Mutating an antibody Fv against a DUF7343 protein

The target is a DUF7343 domain-containing protein from Thermoprotei: MQRLFLNFVAKGKGEIILEEAPLLDDKDKQILEVIRKFGGEVAQTIVVKYTGLPKSTISRKIRKLEKMGYIKVIRKGRINILKIVKEEE

The starting Fv, with VH and VL each numbered sequentially: VH: EVQLVESGGGLVQPGGSLRLSCAASGFTFSIGDMHWVRQAPGKGLEWVAGIVPRFDKTYYADSVKGRFTISADTSKNTAYLQMNSLRAEDTAVYYCARDDGRELAVIAYWGQGTLVTVSS VL: DIQMTQSPSSLSASVGDRVTITCRASQDVDYLLAWYQQKPGKAPKLLISWADNLASGVPSRFSGSGSGTDFTLTISSLQPEDFATYYCQQYYTNTETFGQGTKVEIK

Predicted starting complex, target first:
Amino acid sequence: MQRLFLNFVAKGKGEIILEEAPLLDDKDKQILEVIRKFGGEVAQTIVVKYTGLPKSTISRKIRKLEKMGYIKVIRKGRINILKIVKEEE
Amino acid sequence: EVQLVESGGGLVQPGGSLRLSCAASGFTFSIGDMHWVRQAPGKGLEWVAGIVPRFDKTYYADSVKGRFTISADTSKNTAYLQMNSLRAEDTAVYYCARDDGRELAVIAYWGQGTLVTVSS
Amino acid sequence: DIQMTQSPSSLSASVGDRVTITCRASQDVDYLLAWYQQKPGKAPKLLISWADNLASGVPSRFSGSGSGTDFTLTISSLQPEDFATYYCQQYYTNTETFGQGTKVEIK
């Protein structure tokens, strides 16, 4: 869910500008770091191996990161390939 | 071509120390994981230790933890195994092994092995 | 540590036979399972990675299957050069482990 804050314009019409501030926790950042260390694209099971995080945790985080636009999940048969598409600031 | 060249094996007394080296060459663009795998005479393969340069991590089998230390010099593409407090059951051929940088993590390349004999 | 158990420990078969070797992991190792062939006096050779991915230069009579905890190596038509010991290996954890080996004897 994107964070909402407001910027106002001068009298006439109010304008709401939504600034999205992605909320990445330490585990989200760890996953992105592993993908980057493998050149920005790597199989999901390799991320599980090198993070040491539970498989279910990785699955949930990958859904979050894809929804937030940080990664793309490319299915090749039974294998999910994770590709970074947006760099963290 | 890929080459792994082991050295440093030999005869050593129980309680002694030995240092194995593994020089890797022919790898093209990635820092790969390096492993030591041993095989006692007439027995199966036993993974001993691994080093993951990407994440500056080392890992050990319980049978050697606290006695053996894996290290690497990535500028020389060389891994080392320092073996301390050696026991008769450490007698084995020690293989250096490395992943295939393309398939990631799987051991694909093996050295010729170096024999370590721990005997009185 | 994850224990890897191979079955059988040894077998004898004739040239042309279909040979099946199984490997069971004590915990889920996903697809990160490899098979190796070792001949006497030689270093092991990678046959299969990712449970079913045939390594370069390995004859197509070799195949792998399975995921999770149960895996199989199949030799569809045994050849004389396939006399060897076969090992499975999980690399899902960073403390990797091999099975105890399966010795395949011809005849």
């Amino acid at each position: 869910m994107q964070r909402l804050f407001l910027n106002f314009v001068a009298k006439g019409k109010g304008e709401i500008i939504l600034e999205e501030a992605p909320l990445l926790d330490d585990k989200d950042k760890q996953i992105l770091e592993v993908i980057r260390k493998f050149g920005g694209e790597v199989a999901q099971t390799i991320v599980v191996k090198y993070t040491g995080l539970p498989k279910s945790t990785i699955s949930r985080k990958i859904r979050k990161l894809e929804k937030m636009g940080y990664i793309k999940v490319i299915r090749k048969g039974r294998i999910n390939i994770l590709k970074i598409v947006k760099e963290e600031e | 071509e890929v080459q792994l060249v082991e050295s440093g094996g030999g005869l050593v007394q129980p309680g002694g120390s030995l240092r194995l080296s593994c020089a890797a060459s022919g790898f093209t663009f990635s820092i790969g994981d390096m492993h030591w795998v041993r095989q006692a005479p007439g027995k199966g393969l036993e993974w001993v230790a691994g080093i993951v340069p990407r994440f500056d991590k080392t890992y050990y089998a319980d049978s050697v933890k606290g006695r053996f230390t894996i290290s690497a010099d990535t500028s020389k593409n060389t891994a080392y195994l320092q073996m301390n407090s050696l026991r008769a059951e450490d007698t084995a051929v020690y293989y250096c092994a490395r992943d295939d940088g393309r398939e990631l993590a799987v051991i694909a390349y093996w050295g010729q092995g170096t024999l370590v004999t721990v005997s009185s | 540590d994850i224990q890897m158990t191979q079955s059988p420990s040894s077998l004898s078969a004739s040239v042309g036979d279909r040979v099946t070797i199984t490997c069971r992991a004590s915990q889920d190792v996903d697809y990160l399972l490899a098979w190796y062939q070792q001949k006497p006096g030689k270093a092991p050779k990678l046959l299969i990675s990712w449970a079913d991915n045939l390594a370069s230069g390995v004859p197509s009579r070799f195949s792998g299957s399975g995921s999770g905890t149960d895996f199989t190596l199949t030799i569809s038509s045994l050849q004389p050069e396939d006399f060897a010991t076969y090992y499975c290996q999980q690399y899902y954890t960073n403390t990797e482990t091999f099975g105890q080996g399966t010795k395949v004897e011809i005849k």

All structures and mutation effects here are computed predictions, not measurements.

Q: Is VL Trp50 to Asp, with VL Tyr91 to Gln, a gain or a loss for binding?

A: A large predicted loss against the starting design, our first baseline. VL Trp50 lies against target Ala43, Thr45, Ile46 and Ile79, while VL Tyr91 hydrogen-bonds to target Lys49 through its backbone. The mutant cannot be placed reliably. A small, charged Asp probably suits that mostly nonpolar patch poorly, though the two mutations are not tested separately.

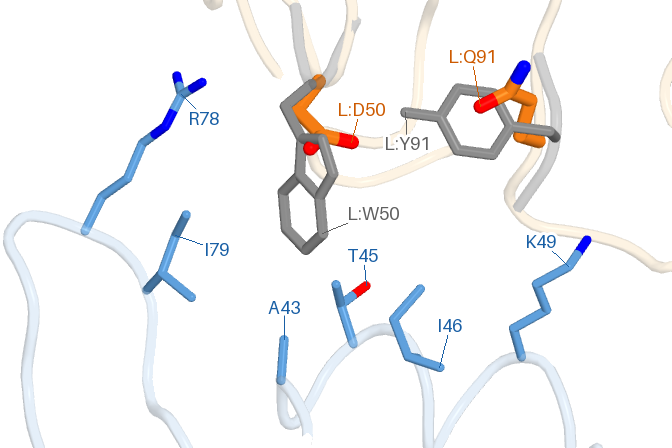
VL Trp50 to Asp and Tyr91 to Gln on the baseline pose, with old side chains gray, new ones orange, and target residues, including Ile46, Lys49 and Ile79, blue. In every panel, a dashed line is a polar contact in that particular model; only those that persist from model to model count as bonds in the text.

Q: After VL Asp30 to Arg and VL Asp52 to Trp, does the binder attach better?

A: No, it is predicted to attach far less well, and its position is uncertain. The baseline's aspartates form salt bridges with target Lys55 and Arg78, respectively. Removing both negative charges and adding a positive one plausibly spoils the match to this basic surface.

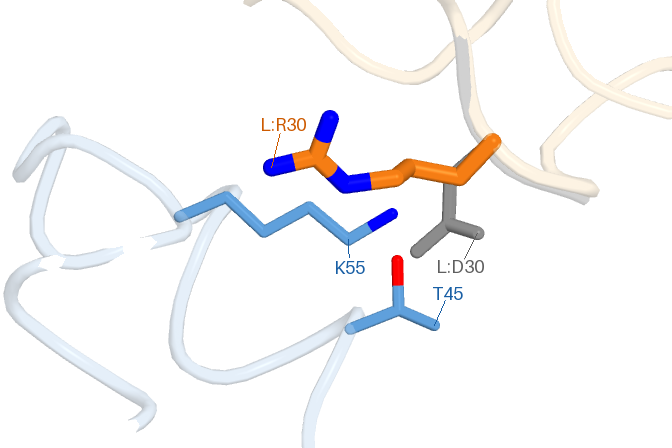
VL Asp30 to Arg, overlaid on the baseline pose beside target Thr45 and Lys55.

Q: Suppose VH Phe55 to Gly and VL Tyr92 to Ile are introduced. What happens?

A: Predicted binding weakens sharply, leaving no dependable structure. VH Phe55 nestles among target Val34, Lys37, Phe38 and Tyr50, and VL Tyr92 touches target Val48. Glycine has no side chain to fill the phenylalanine's space, which may explain part of the loss.

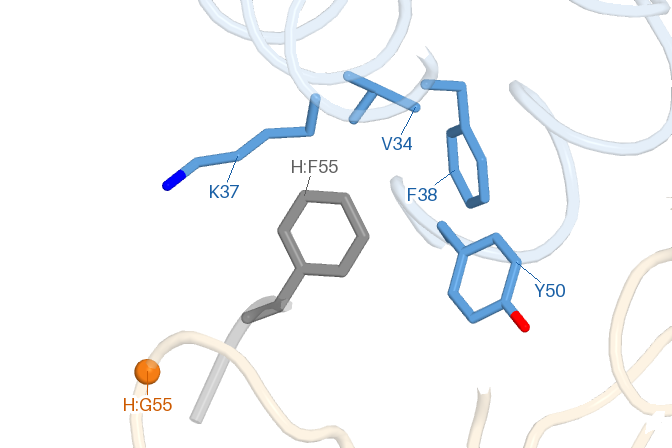
VH Phe55 to Gly on the baseline pose, among target Val34, Lys37, Phe38 and Tyr50.

Q: How does the mutant with VL Ala51 to Trp and VL Tyr92 to Trp compare with the baseline?

A: It is modelled to bind far more weakly. VL Trp51 rests on target Arg78, which alanine only grazes, and VL Trp92 reaches target Lys55 as well as Val48. However, VH Ala105 leaves target Lys49 and Tyr50, and VL Trp50 loses its backbone hydrogen bond to target Arg78. VH Glu103 gains contacts but approaches the like-charged target Glu41. The added bulk seems to unsettle the wider fit.

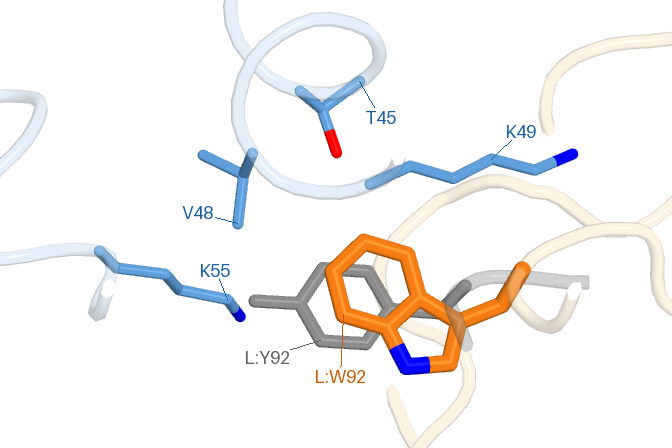
VL Tyr92 to Trp, with target Thr45, Val48, Lys49 and Lys55.

Q: Do VH Ala105 to Tyr, VL Tyr31 to Ser and VL Ala55 to Glu add up to a gain or a loss?

A: A predicted loss. VH residue 105 trades target Lys49 and Tyr50 for Phe38 and Ile46. VL Ser31 hydrogen-bonds to target Arg78 in place of the tyrosine's packing, and VL residue 55 has no lasting contact either way. VL Asn94 also loses a hydrogen bond to target Lys49, so a looser hold on that lysine may contribute.

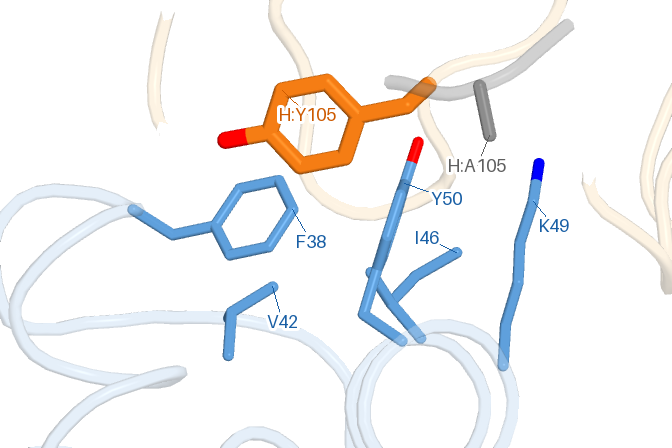
VH Ala105 to Tyr, near target Phe38, Ile46, Lys49 and Tyr50.

Q: Does the binder attach better with VH Phe55 to Tyr and VH Leu104 to Ile?

A: No, its computed attachment is far poorer. Both original residues touch target Phe38. An added hydroxyl or a shifted branch might fit badly around that ring, but without a trustworthy pose the cause stays open.

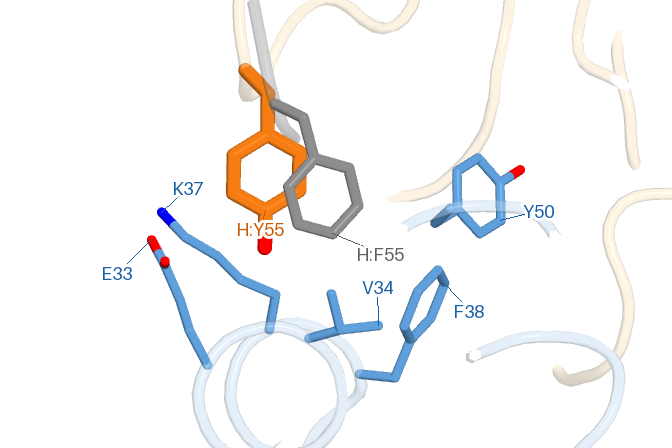
VH Phe55 to Tyr on the baseline pose, near target Val34, Lys37, Phe38 and Tyr50.

Q: What happens if VL Leu32 to Ile and VL Tyr92 to Asp are introduced?

A: Binding is expected to weaken greatly, and no clear pose emerges. VL Leu32 sits against target Thr45, Ile46 and Lys49, and VL Tyr92 covers target Val48. Isoleucine reshapes the first contact and aspartate puts a charge at the second, so either could disturb the packing.

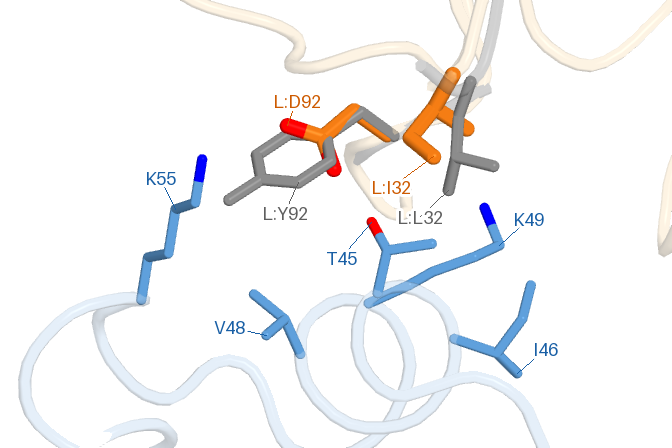
VL Leu32 to Ile and Tyr92 to Asp on the baseline pose, by target Thr45, Ile46, Val48 and Lys49.

Q: Compared with the baseline, how does the Fv bind after VL Tyr92 to Trp and VL Glu96 to Asp?

A: More weakly, by prediction. The tryptophan keeps target Val48 and adds Thr45 and Lys55. But where VL Glu96 forms a salt bridge with target Lys49, aspartate, one carbon shorter, hardly reaches it. VH Ala105 also loses its packing, as in the earlier VL Trp92 mutant, so both mutations may contribute.

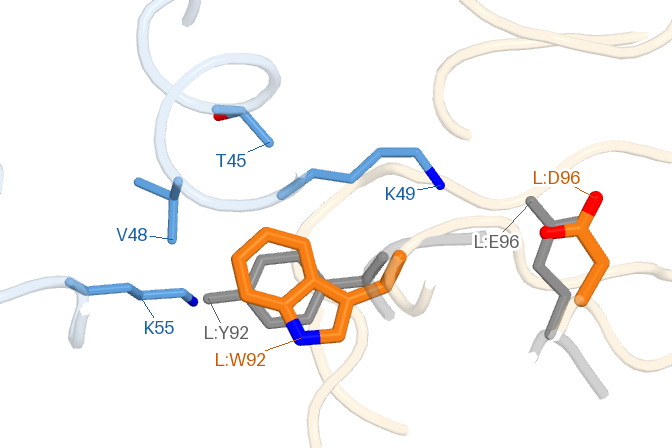
VL Tyr92 to Trp and Glu96 to Asp, with target Thr45, Val48, Lys49 and Lys55.

Q: Is pairing VH Asp33 to Val with VH Arg54 to Met a gain or a loss?

A: A heavy predicted loss, with the binder's placement unresolved. VH Asp33 hydrogen-bonds to target Tyr50, while VH Arg54 bonds to the backbone of target Lys37 and leans on that residue and Phe38. The nonpolar replacements presumably forfeit both hydrogen bonds.

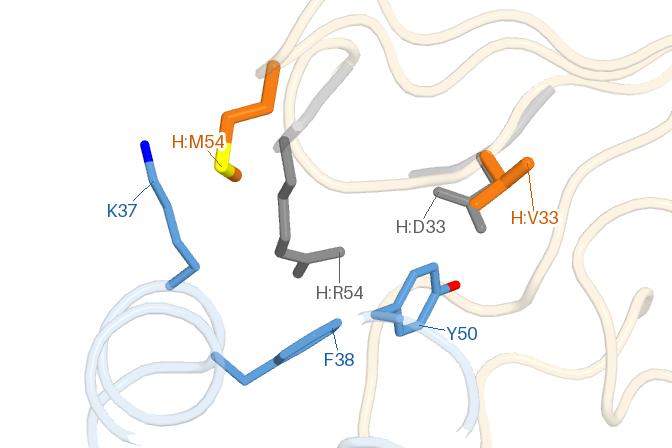
VH Asp33 to Val and Arg54 to Met on the baseline pose, beside target Lys37, Phe38 and Tyr50.

Q: After VL Asp30 to Glu and VL Asp52 to Tyr, is attachment better than before?

A: No, it is predicted to be weaker. VL Glu30 preserves the bonds to target Thr45 and Lys55. VL Tyr52 replaces the salt bridge to target Arg78 with packing and a hydrogen bond to its backbone. The lost charge pair may matter, though VH shifts too: its Glu103 gains contacts while its Arg54 and Ala105 lose some.

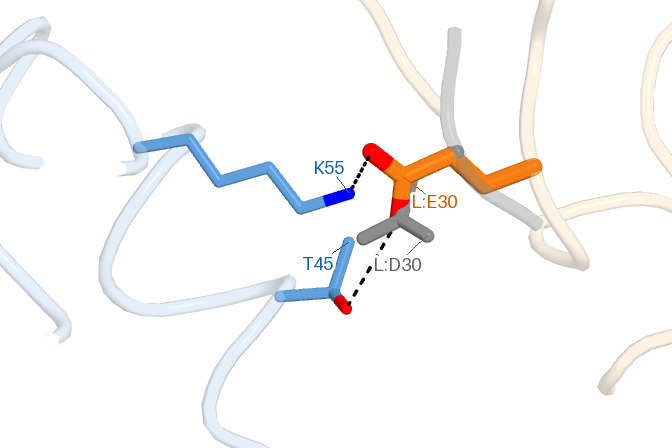
VL Asp30 to Glu, beside target Thr45 and Lys55.

Q: Suppose VL takes Asp30 to Tyr, Tyr91 to Gln and Tyr92 to Gln. What becomes of binding?

A: It is computed to fall steeply, and the mutant has no convincing pose. Likely costs are the salt bridge from VL Asp30 to target Lys55 and the VL Tyr92 ring over target Val48. VL residue 91 bonds through its backbone, so its share is harder to judge.

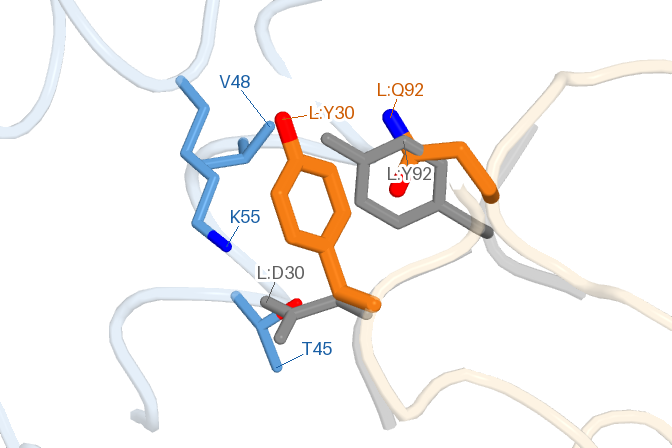
VL Asp30 to Tyr and Tyr92 to Gln on the baseline pose, near target Thr45, Val48 and Lys55.

Q: How does a mutant with VH Gly101 to Pro, VH Leu104 to Pro and VL Tyr91 to Val bind relative to the baseline?

A: It is predicted to bind more tightly, and becomes the baseline. VH Pro104 keeps the leucine's contact with target Phe38 and adds Ile46. VL Val91 retains the backbone bond to target Lys49, and VH residue 101 has no steady contact before or after. The prolines may stiffen CDR-H3 in a useful shape, though no mutation can be credited alone. Meanwhile, VH Ala105 releases target Tyr50, and VL Trp50 releases target Thr45.

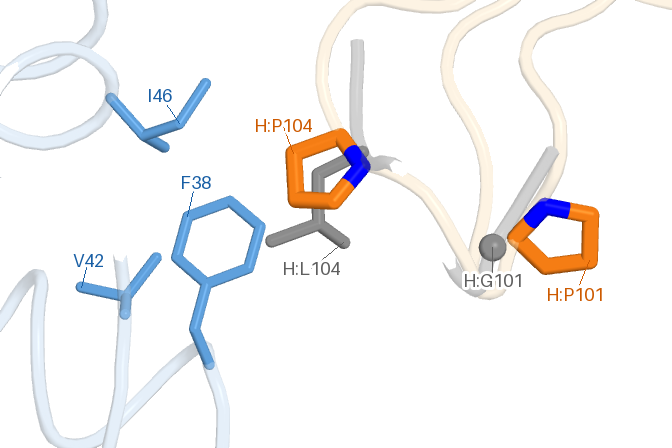
VH Gly101 to Pro and Leu104 to Pro, with target Phe38, Val42 and Ile46.

Q: Is VH Asp99 to Thr, with VL Asn94 to Asp, a gain or a loss?

A: A large computed loss. VH residue 99 gives up a faint touch on target Tyr50. VL Asn94 hydrogen-bonds to the backbone and side chain of target Lys49, whereas aspartate pairs with target Arg63 and Lys67 in a different pose. Those salt bridges apparently do not make up for leaving the earlier arrangement.

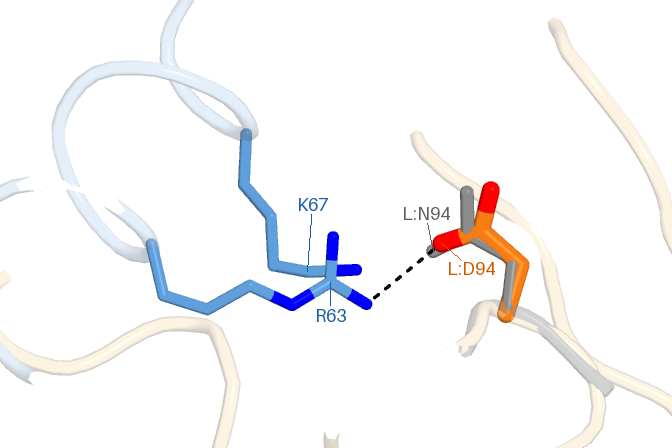
VL Asn94 to Asp near target Arg63 and Lys67, with the baseline laid onto the mutant's pose.

Q: Do VL Asp30 to Tyr and VL Tyr31 to Gly make the binder attach better?

A: No, modelled attachment is far worse, with no reliable placement. In this baseline, VL Asp30 hydrogen-bonds to target Thr45, and VL Tyr31 lies across target Thr45, Arg78 and Ile79. Glycine removes that broad surface and may loosen the loop, while tyrosine may not reproduce the aspartate's bond.

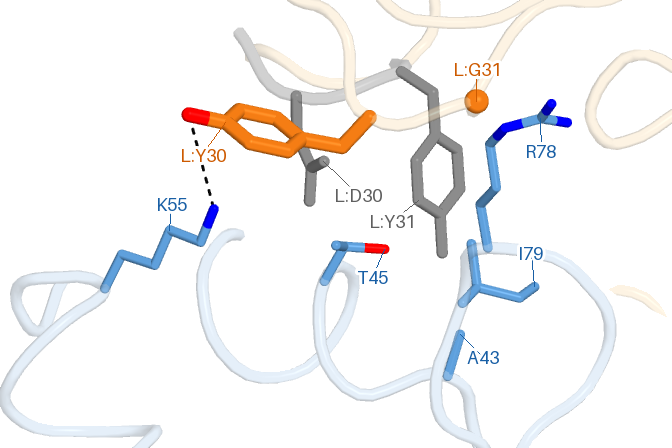
VL Asp30 to Tyr and Tyr31 to Gly, near target Thr45, Lys55, Arg78 and Ile79.

Q: If VH Glu103 to Tyr and VL Asn94 to Leu are introduced, what happens to binding?

A: It is expected to improve, and both mutations join the baseline. VL Leu94 exchanges the asparagine's hydrogen bonds for packing against target Lys49 and Tyr50, plausibly because lysine's carbon chain and tyrosine's ring offer nonpolar surface. VH residue 103 has no persistent contact in either form, but removing its charge could also help, since it nears target Glu41 in some earlier mutants.

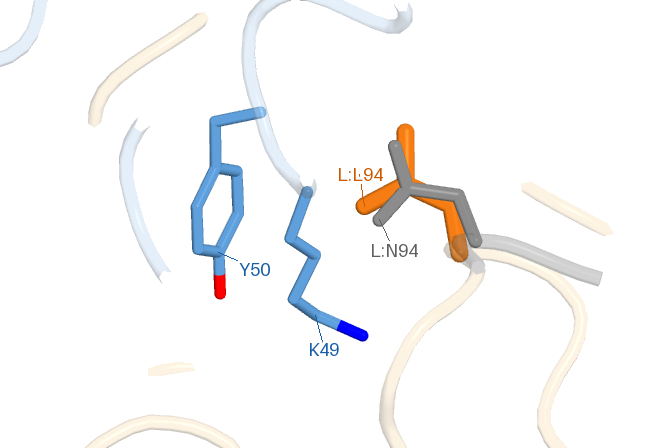
VL Asn94 to Leu, beside target Lys49 and Tyr50.

Q: How does binding with VH Val52 to Pro and VH Pro53 to Leu compare with the baseline?

A: It is predicted to be tighter, and both mutations are kept. VH Pro52 rests on target Tyr50 as valine does, and VH residue 53 still has no steady partner. The contacts do not explain the gain; moving the proline may favor a suitable CDR-H2 shape.

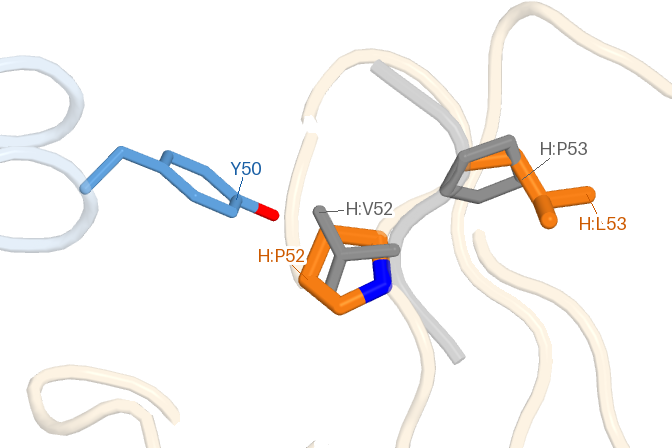
VH Val52 to Pro and Pro53 to Leu, with target Tyr50.

This last mutant is the best overall, with a confidently modelled interface and far better predicted binding than the start. It carries VH Pro52, Leu53, Pro101, Tyr103 and Pro104, plus VL Val91 and Leu94: VH: EVQLVESGGGLVQPGGSLRLSCAASGFTFSIGDMHWVRQAPGKGLEWVAGIPLRFDKTYYADSVKGRFTISADTSKNTAYLQMNSLRAEDTAVYYCARDDPRYPAVIAYWGQGTLVTVSS VL: DIQMTQSPSSLSASVGDRVTITCRASQDVDYLLAWYQQKPGKAPKLLISWADNLASGVPSRFSGSGSGTDFTLTISSLQPEDFATYYCQQVYTLTETFGQGTKVEIK

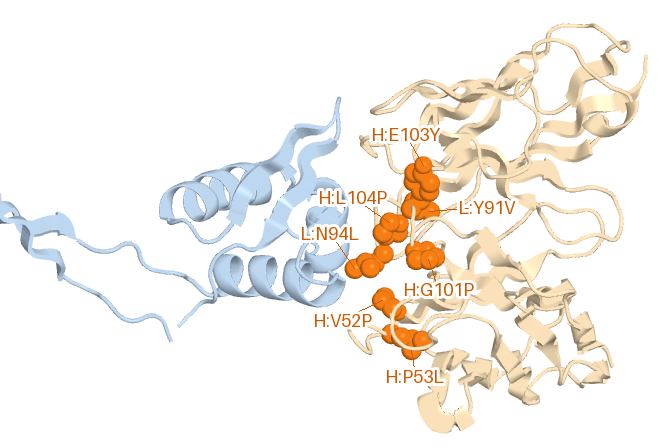
The final complex, with the target pale blue, the binder pale orange and the changed side chains as orange spheres.

Against this target, the predictions favor close nonpolar packing combined with well-placed acids. VH Phe55, Pro52 and Pro104 cover the patch around target Phe38, Ile46 and Tyr50, supported by hydrogen bonds from VH Asp33 and Arg54. The rings of VL Tyr31 and Trp50 meet target Ile79, while VL Leu32 and Tyr92 line the target helix from Thr45 to Val48. Target Lys49 is held by the long acid VL Glu96, the nonpolar VL Leu94 and the backbones of VL Val91 and Thr93. VL Asp28, Asp30 and Asp52 serve target Lys55, Thr45 and Arg78, respectively.

The predictions disfavor stripping away those aromatic rings, removing contacting acids, shortening VL Glu96, charging VL position 94, and adding bulk at VH 105 or VL 51 and 92. Because every mutant combines changes, these preferences are firmer for the combinations than for any single residue.